Interviewer: How does an antibody grip a surface where small hydrophobic patches lie among charged side chains and exposed backbone? That is the problem posed by the response regulatory domain of DctD, the C4-dicarboxylate transport transcriptional regulatory protein of Rhizobium meliloti.

The target is: SVFLIDDDRDLRKAMQQTLELAGFTVSSFASATEALAGLSADFAGIVISDIRMPGMDGLALFRKILALDPDLPMILVTGHGDIPMAVQAIQDGAYDFIAKPFAADRLVQSARRAE

The starting antibody Fv is: VH: EVQLVESGGGLVQPGGSLRLSCAASGFTFSSYAMNWVRQAPGKGLEWVGEIESGGPISTTHYAESVKGRFTISRDDSKNSLYLQMNSLKTEDTAVYYCARLDYYRRRDKSEIDYENPWGQGTTVTVSS VL: DIVMTQTPLSLSVTPGQPASISCKSSQSLVSSKIYKFLNWVLQKPGQSPQRLIYEVSKRDSGVPDRFSGSGSGTDFTLKISRVEAEDVGVYYCMQFLAFITFGQGTKLEIK

Co-folded model of the target and the binder:
């Protein structure tokens, strides 16, 4: 199962549809705070989050998740200019990053490997 | 023993600037997010902001009341946390504390560290 | 931002009598049976704040058992079964789910 976080409604819906067609069960959230409220220690899935979001951004979310469950795979979706932040997150234990724009296959491949 | 010691408080005029420091000891400073909290005279606690743990790129977050005027930074080689305050207003008058306010899992994935140490505070007075 | 609303803002209590402080959050602070993002902080006169209760109901070391915390979802309570003179100070609830927010504080005084 997948927790998907992106404040962009259209991109969030597109990514959810892509993942559901690939056989994942997806819970999607418009904010990091909503996702954290839904997360439990027993969650055994993967987290996919955009980096740039209002309020709590994807890196803040990653660091909170790392403290809660360091084995929970997290994939960050990054725009231009965010690559140094994404590289730092990988060094700190994030599973992968995916640069925008990306092909649907790239998203699915990363989620499959994280599973 | 875990210790946090703030310094740099003082009297400053409105529109001025001041830099606060927090010296940390007794723990691996680089592994923890750090927070600033303030308390105006006779008032409650107000979170000012945080700086995340990590390497050379440390993300910061701020309360709306200080965003754009205050900057949090850290120097992990000196075990020090800083608060740069610019464009100070009389309502910024407060005792400023540094603190760890969350719990964190160490990078080696051992135990969750539940300790929430606070410093003793340093006083900033913004007055003409 | 998660808003924390504390009531009452002031209490005056006769020694030996109970006290109760309510804290409400604008969002759920209990993510599961395991993760509870609500702490209680006490600031005694002339001192820095110190955590009193963590994860809703767990007392820090040295905190007497007359203090108890409870609650779930968005509603949380701190109770003191028998108030003593050393309990004076200001009590804050604090959320740490998304950054940090404090309640307004409840000043406890002895009548």
């Amino acid at each position: 199962s997948v927790f998907l976080i992106d404040d962009d409604r259209d991109l969030r819906k597109a990514m959810q549809q892509t993942l559901e067609l690939a056989g994942f069960t997806v819970s999607s959230f418009a904010s990091a705070t909503e996702a954290l409220a839904g997360l439990s220690a027993d969650f055994a899935g993967i987290v996919i989050s955009d980096i740039r979001m209002p309020g709590m951004d994807g890196l803040a979310l990653f660091r909170k998740i790392l403290a809660l469950d360091p084995d929970l795979p997290m994939i960050l979706v990054t725009g231009h200019g965010d690559i140094p932040m994404a590289v730092q997150a990988i060094q700190d234990g994030a599973y992968d990053f995916i640069a925008k724009p990306f092909a649907a296959d790239r998203l699915v491949q990363s989620a499959r490997r994280a599973e | 023993e875990v210790q946090l010691v703030e310094s740099g408080g003082g009297l400053v005029q409105p529109g001025g600037s001041l830099r606060l420091s927090c010296a940390a000891s007794g723990f691996t400073f680089s592994s923890y997010a750090m927070n600033w909290v303030r308390q105006a005279p006779g008032k409650g606690l107000e979170w000012v902001g945080e700086i995340e743990s990590g390497g050379p790129i440390s993300t910061t977050h701020y309360a709306e009341s200080v965003k754009g005027r205050f900057t949090i930074s850290r120097d992990d080689s000196k075990n020090s946390l800083y608060l740069q305050m610019n464009s100070l207003k009389t309502e910024d008058t407060a005792v400023y504390y540094c603190a760890r306010l969350d719990y964190y899992r160490r990078r080696d994935k051992s135990e969750i560290d539940y300790e929430n140490p606070w410093g003793q505070g340093t006083t900033v007075t913004v007055s003409s | 931002d998660i808003v924390m609303t504390q009531t009452p803002l002031s209490l005056s209590v006769t020694p030996g009598q109970p006290a109760s402080i309510s804290c409400k959050s604008s969002q759920s602070l209990v993510s599961s049976k395991i993760y509870k993002f609500l702490n209680w902080v006490l600031q005694k006169p002339g001192q820095s704040p110190q955590r009193l209760i963590y994860e809703v109901s767990k007392r820090d070391s040295g905190v007497p058992d007359r203090f108890s915390g409870s609650g779930s979802g968005t509603d949380f309570t701190l109770k003191i079964s028998r108030v003593e003179a050393e309990d004076v100070g200001v009590y804050y609830c604090m959320q740490f789910l998304a950054f940090i927010t404090f309640g307004q504080g409840t000043k406890l005084e002895i009548k």

Designer: Every structure and outcome here comes from a computational model, so each is plausible but unmeasured. H: and L: mark the binder's heavy and light chains, target residues have no prefix, and numbering is sequential along each chain. Each candidate is compared with the reference, the best design so far.

Interviewer: What does H:R105M/H:K109I do in CDR-H3?

Designer: The starting design has no reliable placement, so the original contacts are unknown. The candidate scores below it. Its placement is also uncertain, leaving the cost of replacing these positive residues unexplained.

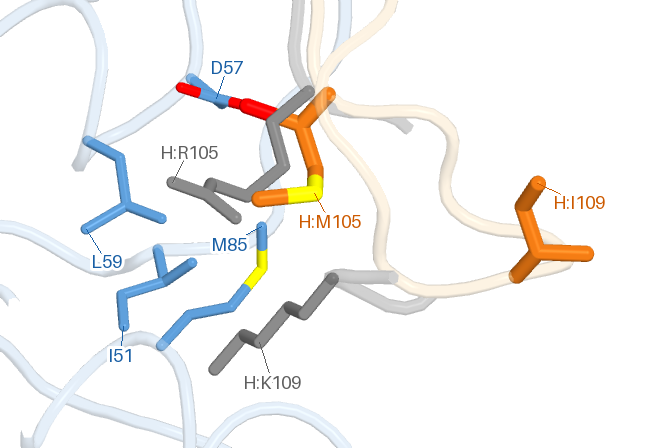
H:R105M/H:K109I near I51, D57, L59 and M85, with the old binder overlaid on the new pose, old side chains gray, new ones orange and target residues blue. The close-ups each come from a single predicted structure, whose polar contacts are dashed; some don't hold up in repeat predictions, and the text doesn't count them.

Interviewer: And H:E52Y/L:A98G, in CDR-H2 and CDR-L3?

Designer: Again, the old contacts are unknown. The pair is predicted to stabilize the complex and becomes the reference. H:Y52 rests against R63, while L:G98 grazes T33, M56 and K64. An aromatic ring may suit arginine's flat charged group, but neither change can take sole credit.

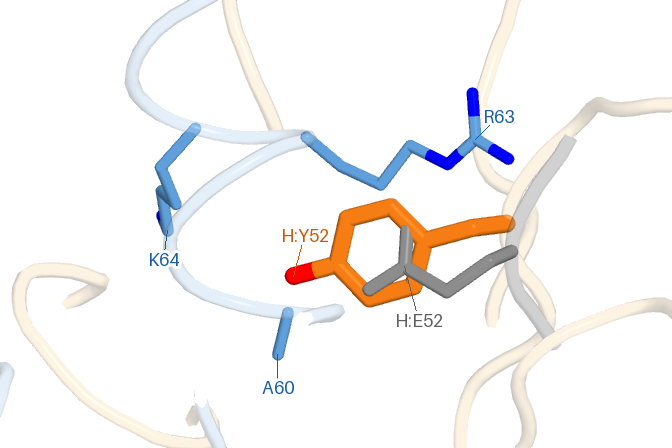
H:E52Y beside A60, R63 and K64.

Interviewer: What about L:F37W in CDR-L1?

Designer: The phenylalanine brushes L36 and L68. The predicted effect is neutral, so the reference stays. Tryptophan presses against L68, but L:Y35 loses that contact and L:S31 loses a hydrogen bond to the L39 backbone, perhaps cancelling any gain.

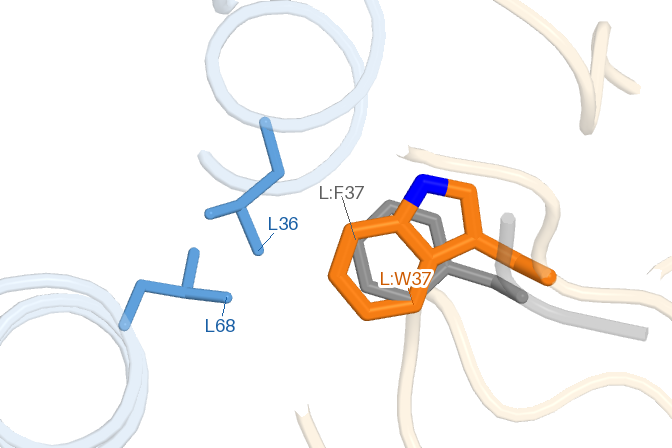
L:F37W with L36 and L68.

Interviewer: How does L:F99L fare in CDR-L3?

Designer: The ring covers G55 and M56. With leucine, the modelled interface deteriorates. Only the G55 contact survives, and L:Q27 loses its hydrogen bonds to T33. Despite a new salt bridge between H:E50 and R63, the broader ring seems preferable.

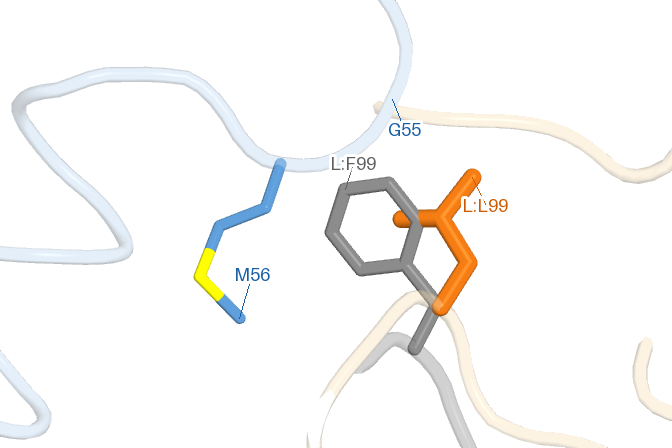
L:F99L with G55 and M56.

Interviewer: What happens with L:I34G in CDR-L1?

Designer: Isoleucine sits against A41. This candidate is a far better predicted binder and becomes the reference. Glycine only skims L39, S40 and A41, but neighboring L:K33 gains a backbone-to-backbone hydrogen bond with A41. Removing bulk probably lets the main chains meet, although L:S31 and L:S32 give up contacts.

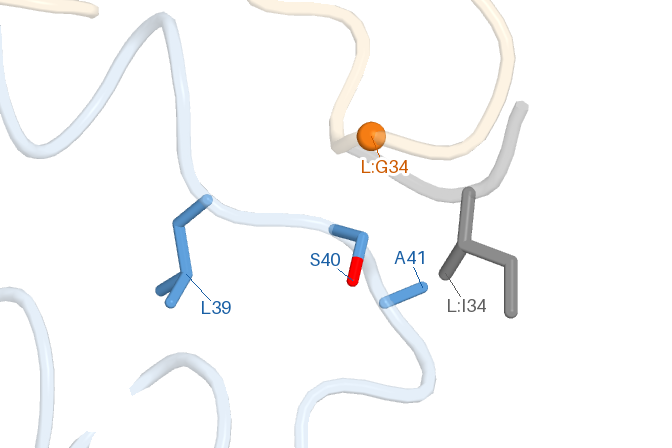
L:I34G near L39, S40 and A41, with the old binder overlaid on the new pose.

Interviewer: And L:S28I/L:G98D?

Designer: The serine, in CDR-L1, lightly touches A37, and the glycine grazes T33, M56 and K64. The pair scores about level with the reference and is not kept. Isoleucine remains marginal, while aspartate leans on T33. Heavy-chain contacts gained and lost may offset each other.

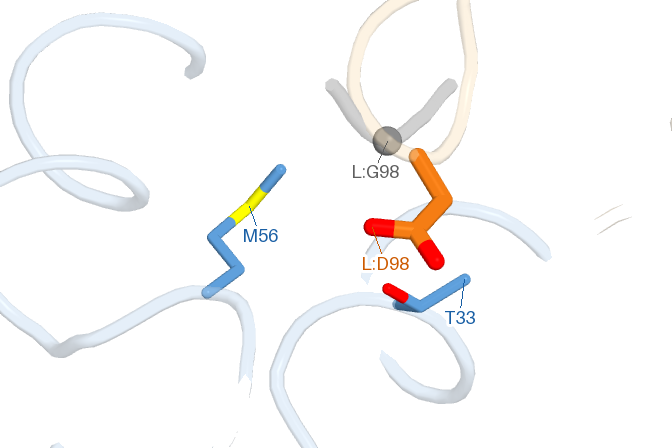
L:G98D beside T33 and M56.

Interviewer: What comes of H:I57Q/H:R107N?

Designer: H:I57 in CDR-H2 lies against Q88, and H:R107 in CDR-H3 just reaches P70 and D71. The predicted effect is negative. Asparagine contacts P70, but glutamine finds no lasting partner. Lost isoleucine packing could be responsible, though the pairing prevents a firm attribution.

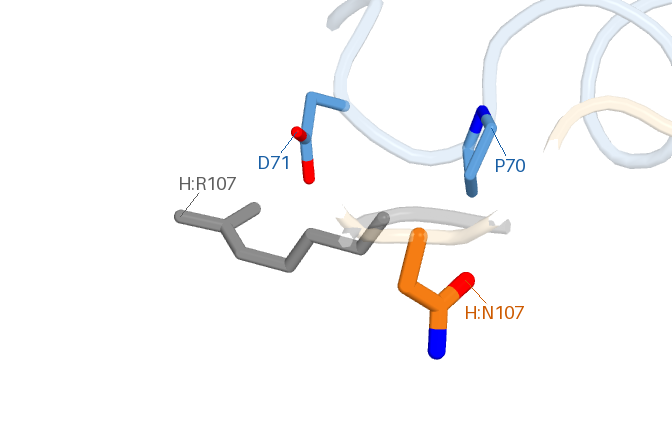
H:R107N with P70 and D71.

Interviewer: How about H:Y104W/L:G34S?

Designer: The CDR-H3 tyrosine rests on A67, and the glycine skims L39 through A41. The modelled interface is about as good as before, and the reference stands. Tryptophan makes no consistent contact, while serine brushes the same loop and A37. Serine may be small enough to fit, and the tyrosine's contact looks dispensable.

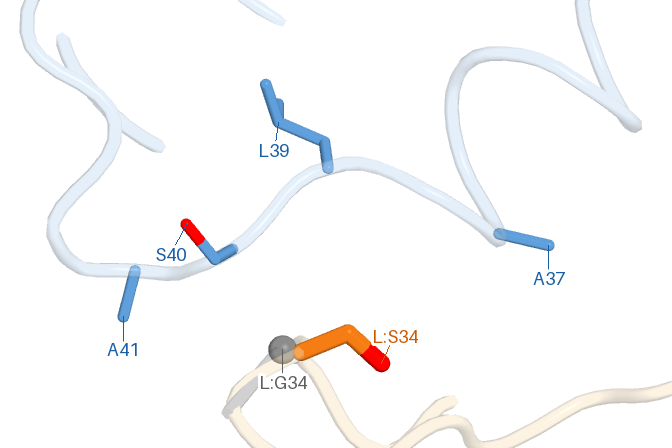
L:G34S near A37, L39, S40 and A41.

Interviewer: Next door, what does L:Y35L do?

Designer: The tyrosine spans L39, A41 and L68. Replacing it is predicted to destabilize the complex greatly. Leucine retains L39 and A41, even adding a backbone hydrogen bond to L39, but misses L68. H:R105 also loses its backbone bond to A67. The longer aromatic side chain probably ties the target's loop and helix into one binding surface.

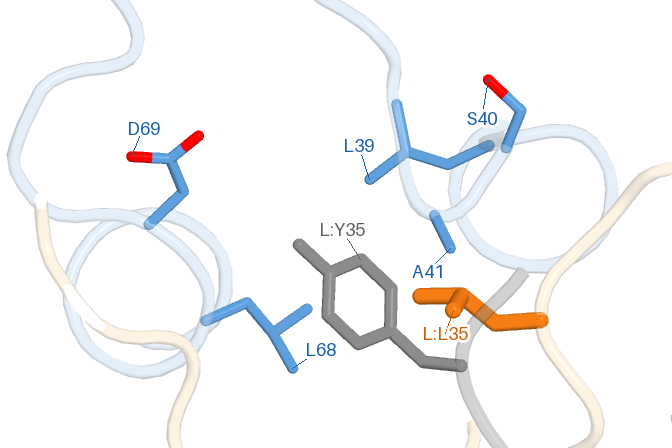
L:Y35L among L39, S40, A41, L68 and D69.

Interviewer: And H:Y52M?

Designer: The tyrosine lies against R63. The candidate is a poorer predicted binder. Methionine still reaches R63, while H:Y104 leaves A67. A flexible chain may match arginine less well than a ring, though the contacts alone do not settle it.

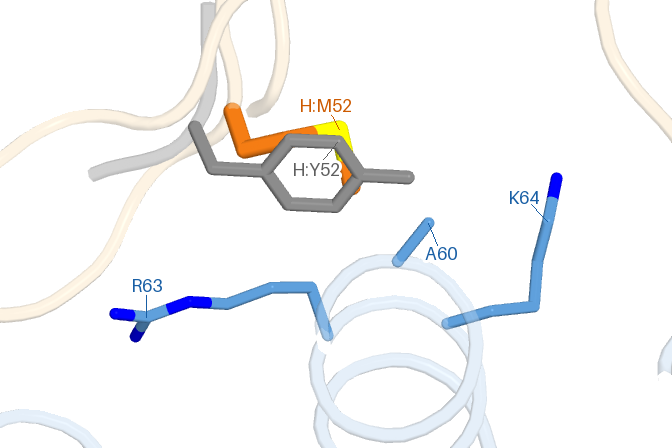
H:Y52M with A60, R63 and K64.

Interviewer: Also in CDR-H2, what about H:T59Q?

Designer: Threonine makes only glancing contact with R63. Predicted binding is essentially unchanged, so threonine stays. Glutamine hydrogen-bonds to R63 and contacts L59, while H:Y104 leaves A67. The new bond may merely repay the cost of displacing water.

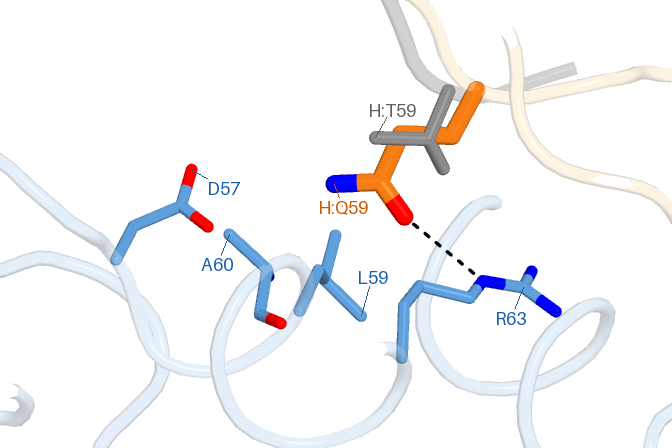
H:T59Q near D57, L59, A60 and R63.

Interviewer: What does H:R105K do?

Designer: Arginine lies across L68 and P70, and its backbone bonds to that of A67. Lysine scores below the reference. It keeps the A67 and L68 contacts and adds a hydrogen bond to the L68 backbone, but loses P70. Since the charge is preserved, arginine's reach and shape probably matter.

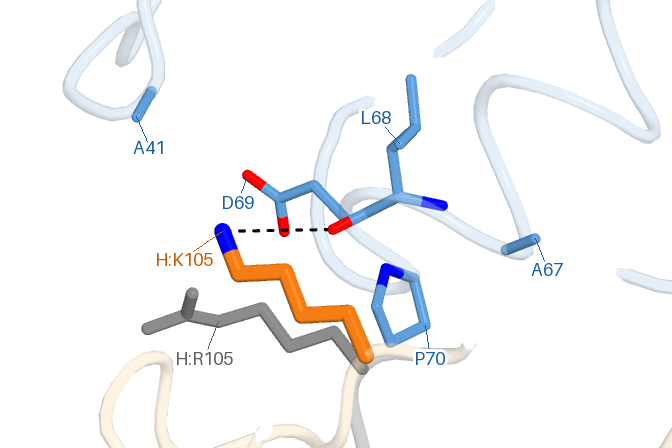
H:R105K with A41, A67, L68, D69 and P70.

Interviewer: And H:D102W in CDR-H3?

Designer: Aspartate forms a salt bridge with K64. The modelled interface improves slightly, making this the reference. Tryptophan lies against K64, presumably using the lysine's hydrocarbon stem, which may be worth a little more than a charge pair competing with water.

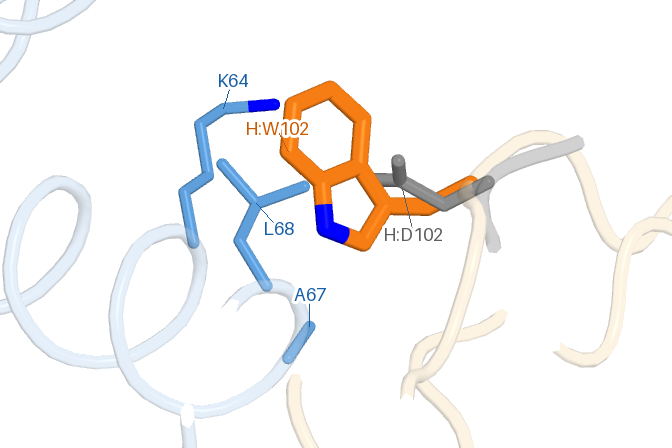
H:D102W beside K64, A67 and L68.

Interviewer: How does H:R105P/L:L97I fare?

Designer: Here the arginine bonds to the A67 and L68 backbones and covers L68 and P70. The CDR-L3 leucine contacts T33, L36 and A37. Together the changes are predicted to destabilize the complex. Proline keeps only the L68 packing, isoleucine misses T33, and H:K109 loses its salt bridge to D71. Proline cannot donate a backbone hydrogen bond, which may contribute, but either change could be costly.

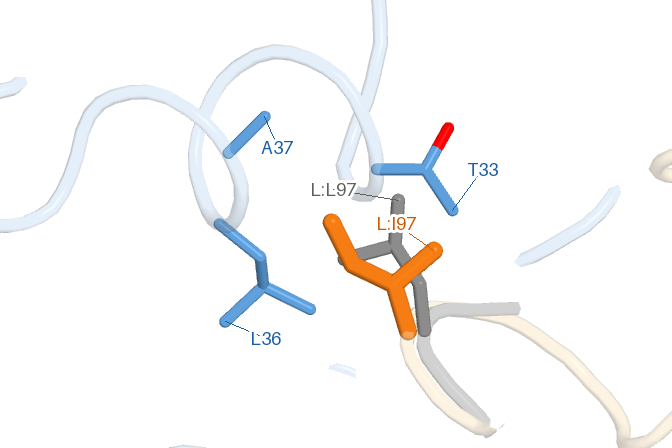
L:L97I with T33, L36 and A37.

Interviewer: What about H:W102P?

Designer: The tryptophan rests on K64. This candidate scores far below the reference. Proline has no stable target contact, and the binder shifts, moving H:Y52 from A60 and R63 to K64 and A67. Both aspartate and tryptophan engage K64, so losing that partner while constraining the loop is a plausible cause.

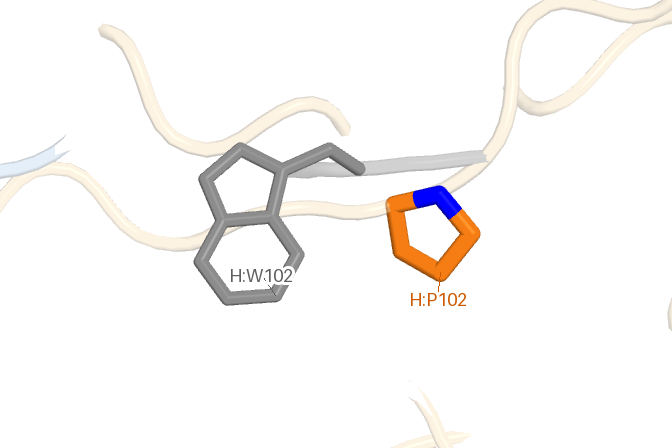
H:W102P, with the old binder overlaid on the new pose.

Interviewer: Which design ranks highest overall?

Designer: The one carrying H:E52Y/H:D102W/L:I34G/L:A98G. It is a far better predicted binder than the start, with a confidently modelled interface.

Its sequence is: VH: EVQLVESGGGLVQPGGSLRLSCAASGFTFSSYAMNWVRQAPGKGLEWVGEIYSGGPISTTHYAESVKGRFTISRDDSKNSLYLQMNSLKTEDTAVYYCARLWYYRRRDKSEIDYENPWGQGTTVTVSS VL: DIVMTQTPLSLSVTPGQPASISCKSSQSLVSSKGYKFLNWVLQKPGQSPQRLIYEVSKRDSGVPDRFSGSGSGTDFTLKISRVEAEDVGVYYCMQFLGFITFGQGTKLEIK

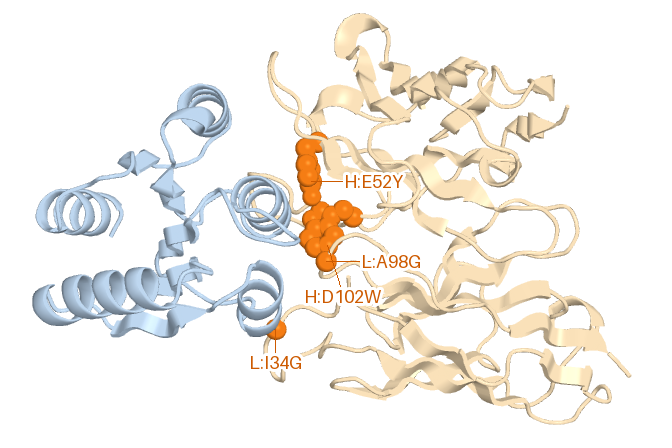
The whole final complex, with the target pale blue, the binder pale orange and side chains that differ from the start as orange spheres.

Interviewer: So what does this target want from a binder?

Designer: The predictions favor aromatic side chains at several points: L:Y35 across L39, A41 and L68, L:F99 over G55 and M56, and H:Y52 against A60 and R63. Against K64, H:W102 has only a slight edge over aspartate.

They also favor close approach to the target's backbone. A small residue such as L:G34 appears to let L:K33 bond with A41, while H:R105 bonds to A67 and L68 and reaches P70. Around these, L:L97 covers T33, L36 and A37, and H:I57 meets P84. Polar support comes from L:Q27 with T33, H:H61 with D57, and H:K109 with D71, though none of these surrounding residues is changed in isolation.

The predictions argue against replacing L:Y35 or L:F99 with leucine, H:Y52 with methionine, or H:R105 even with lysine. They also disfavor branched bulk in place of L:G34 and proline in place of H:W102. Extra contacts alone are not enough, since a gain at one spot often accompanies a loss elsewhere.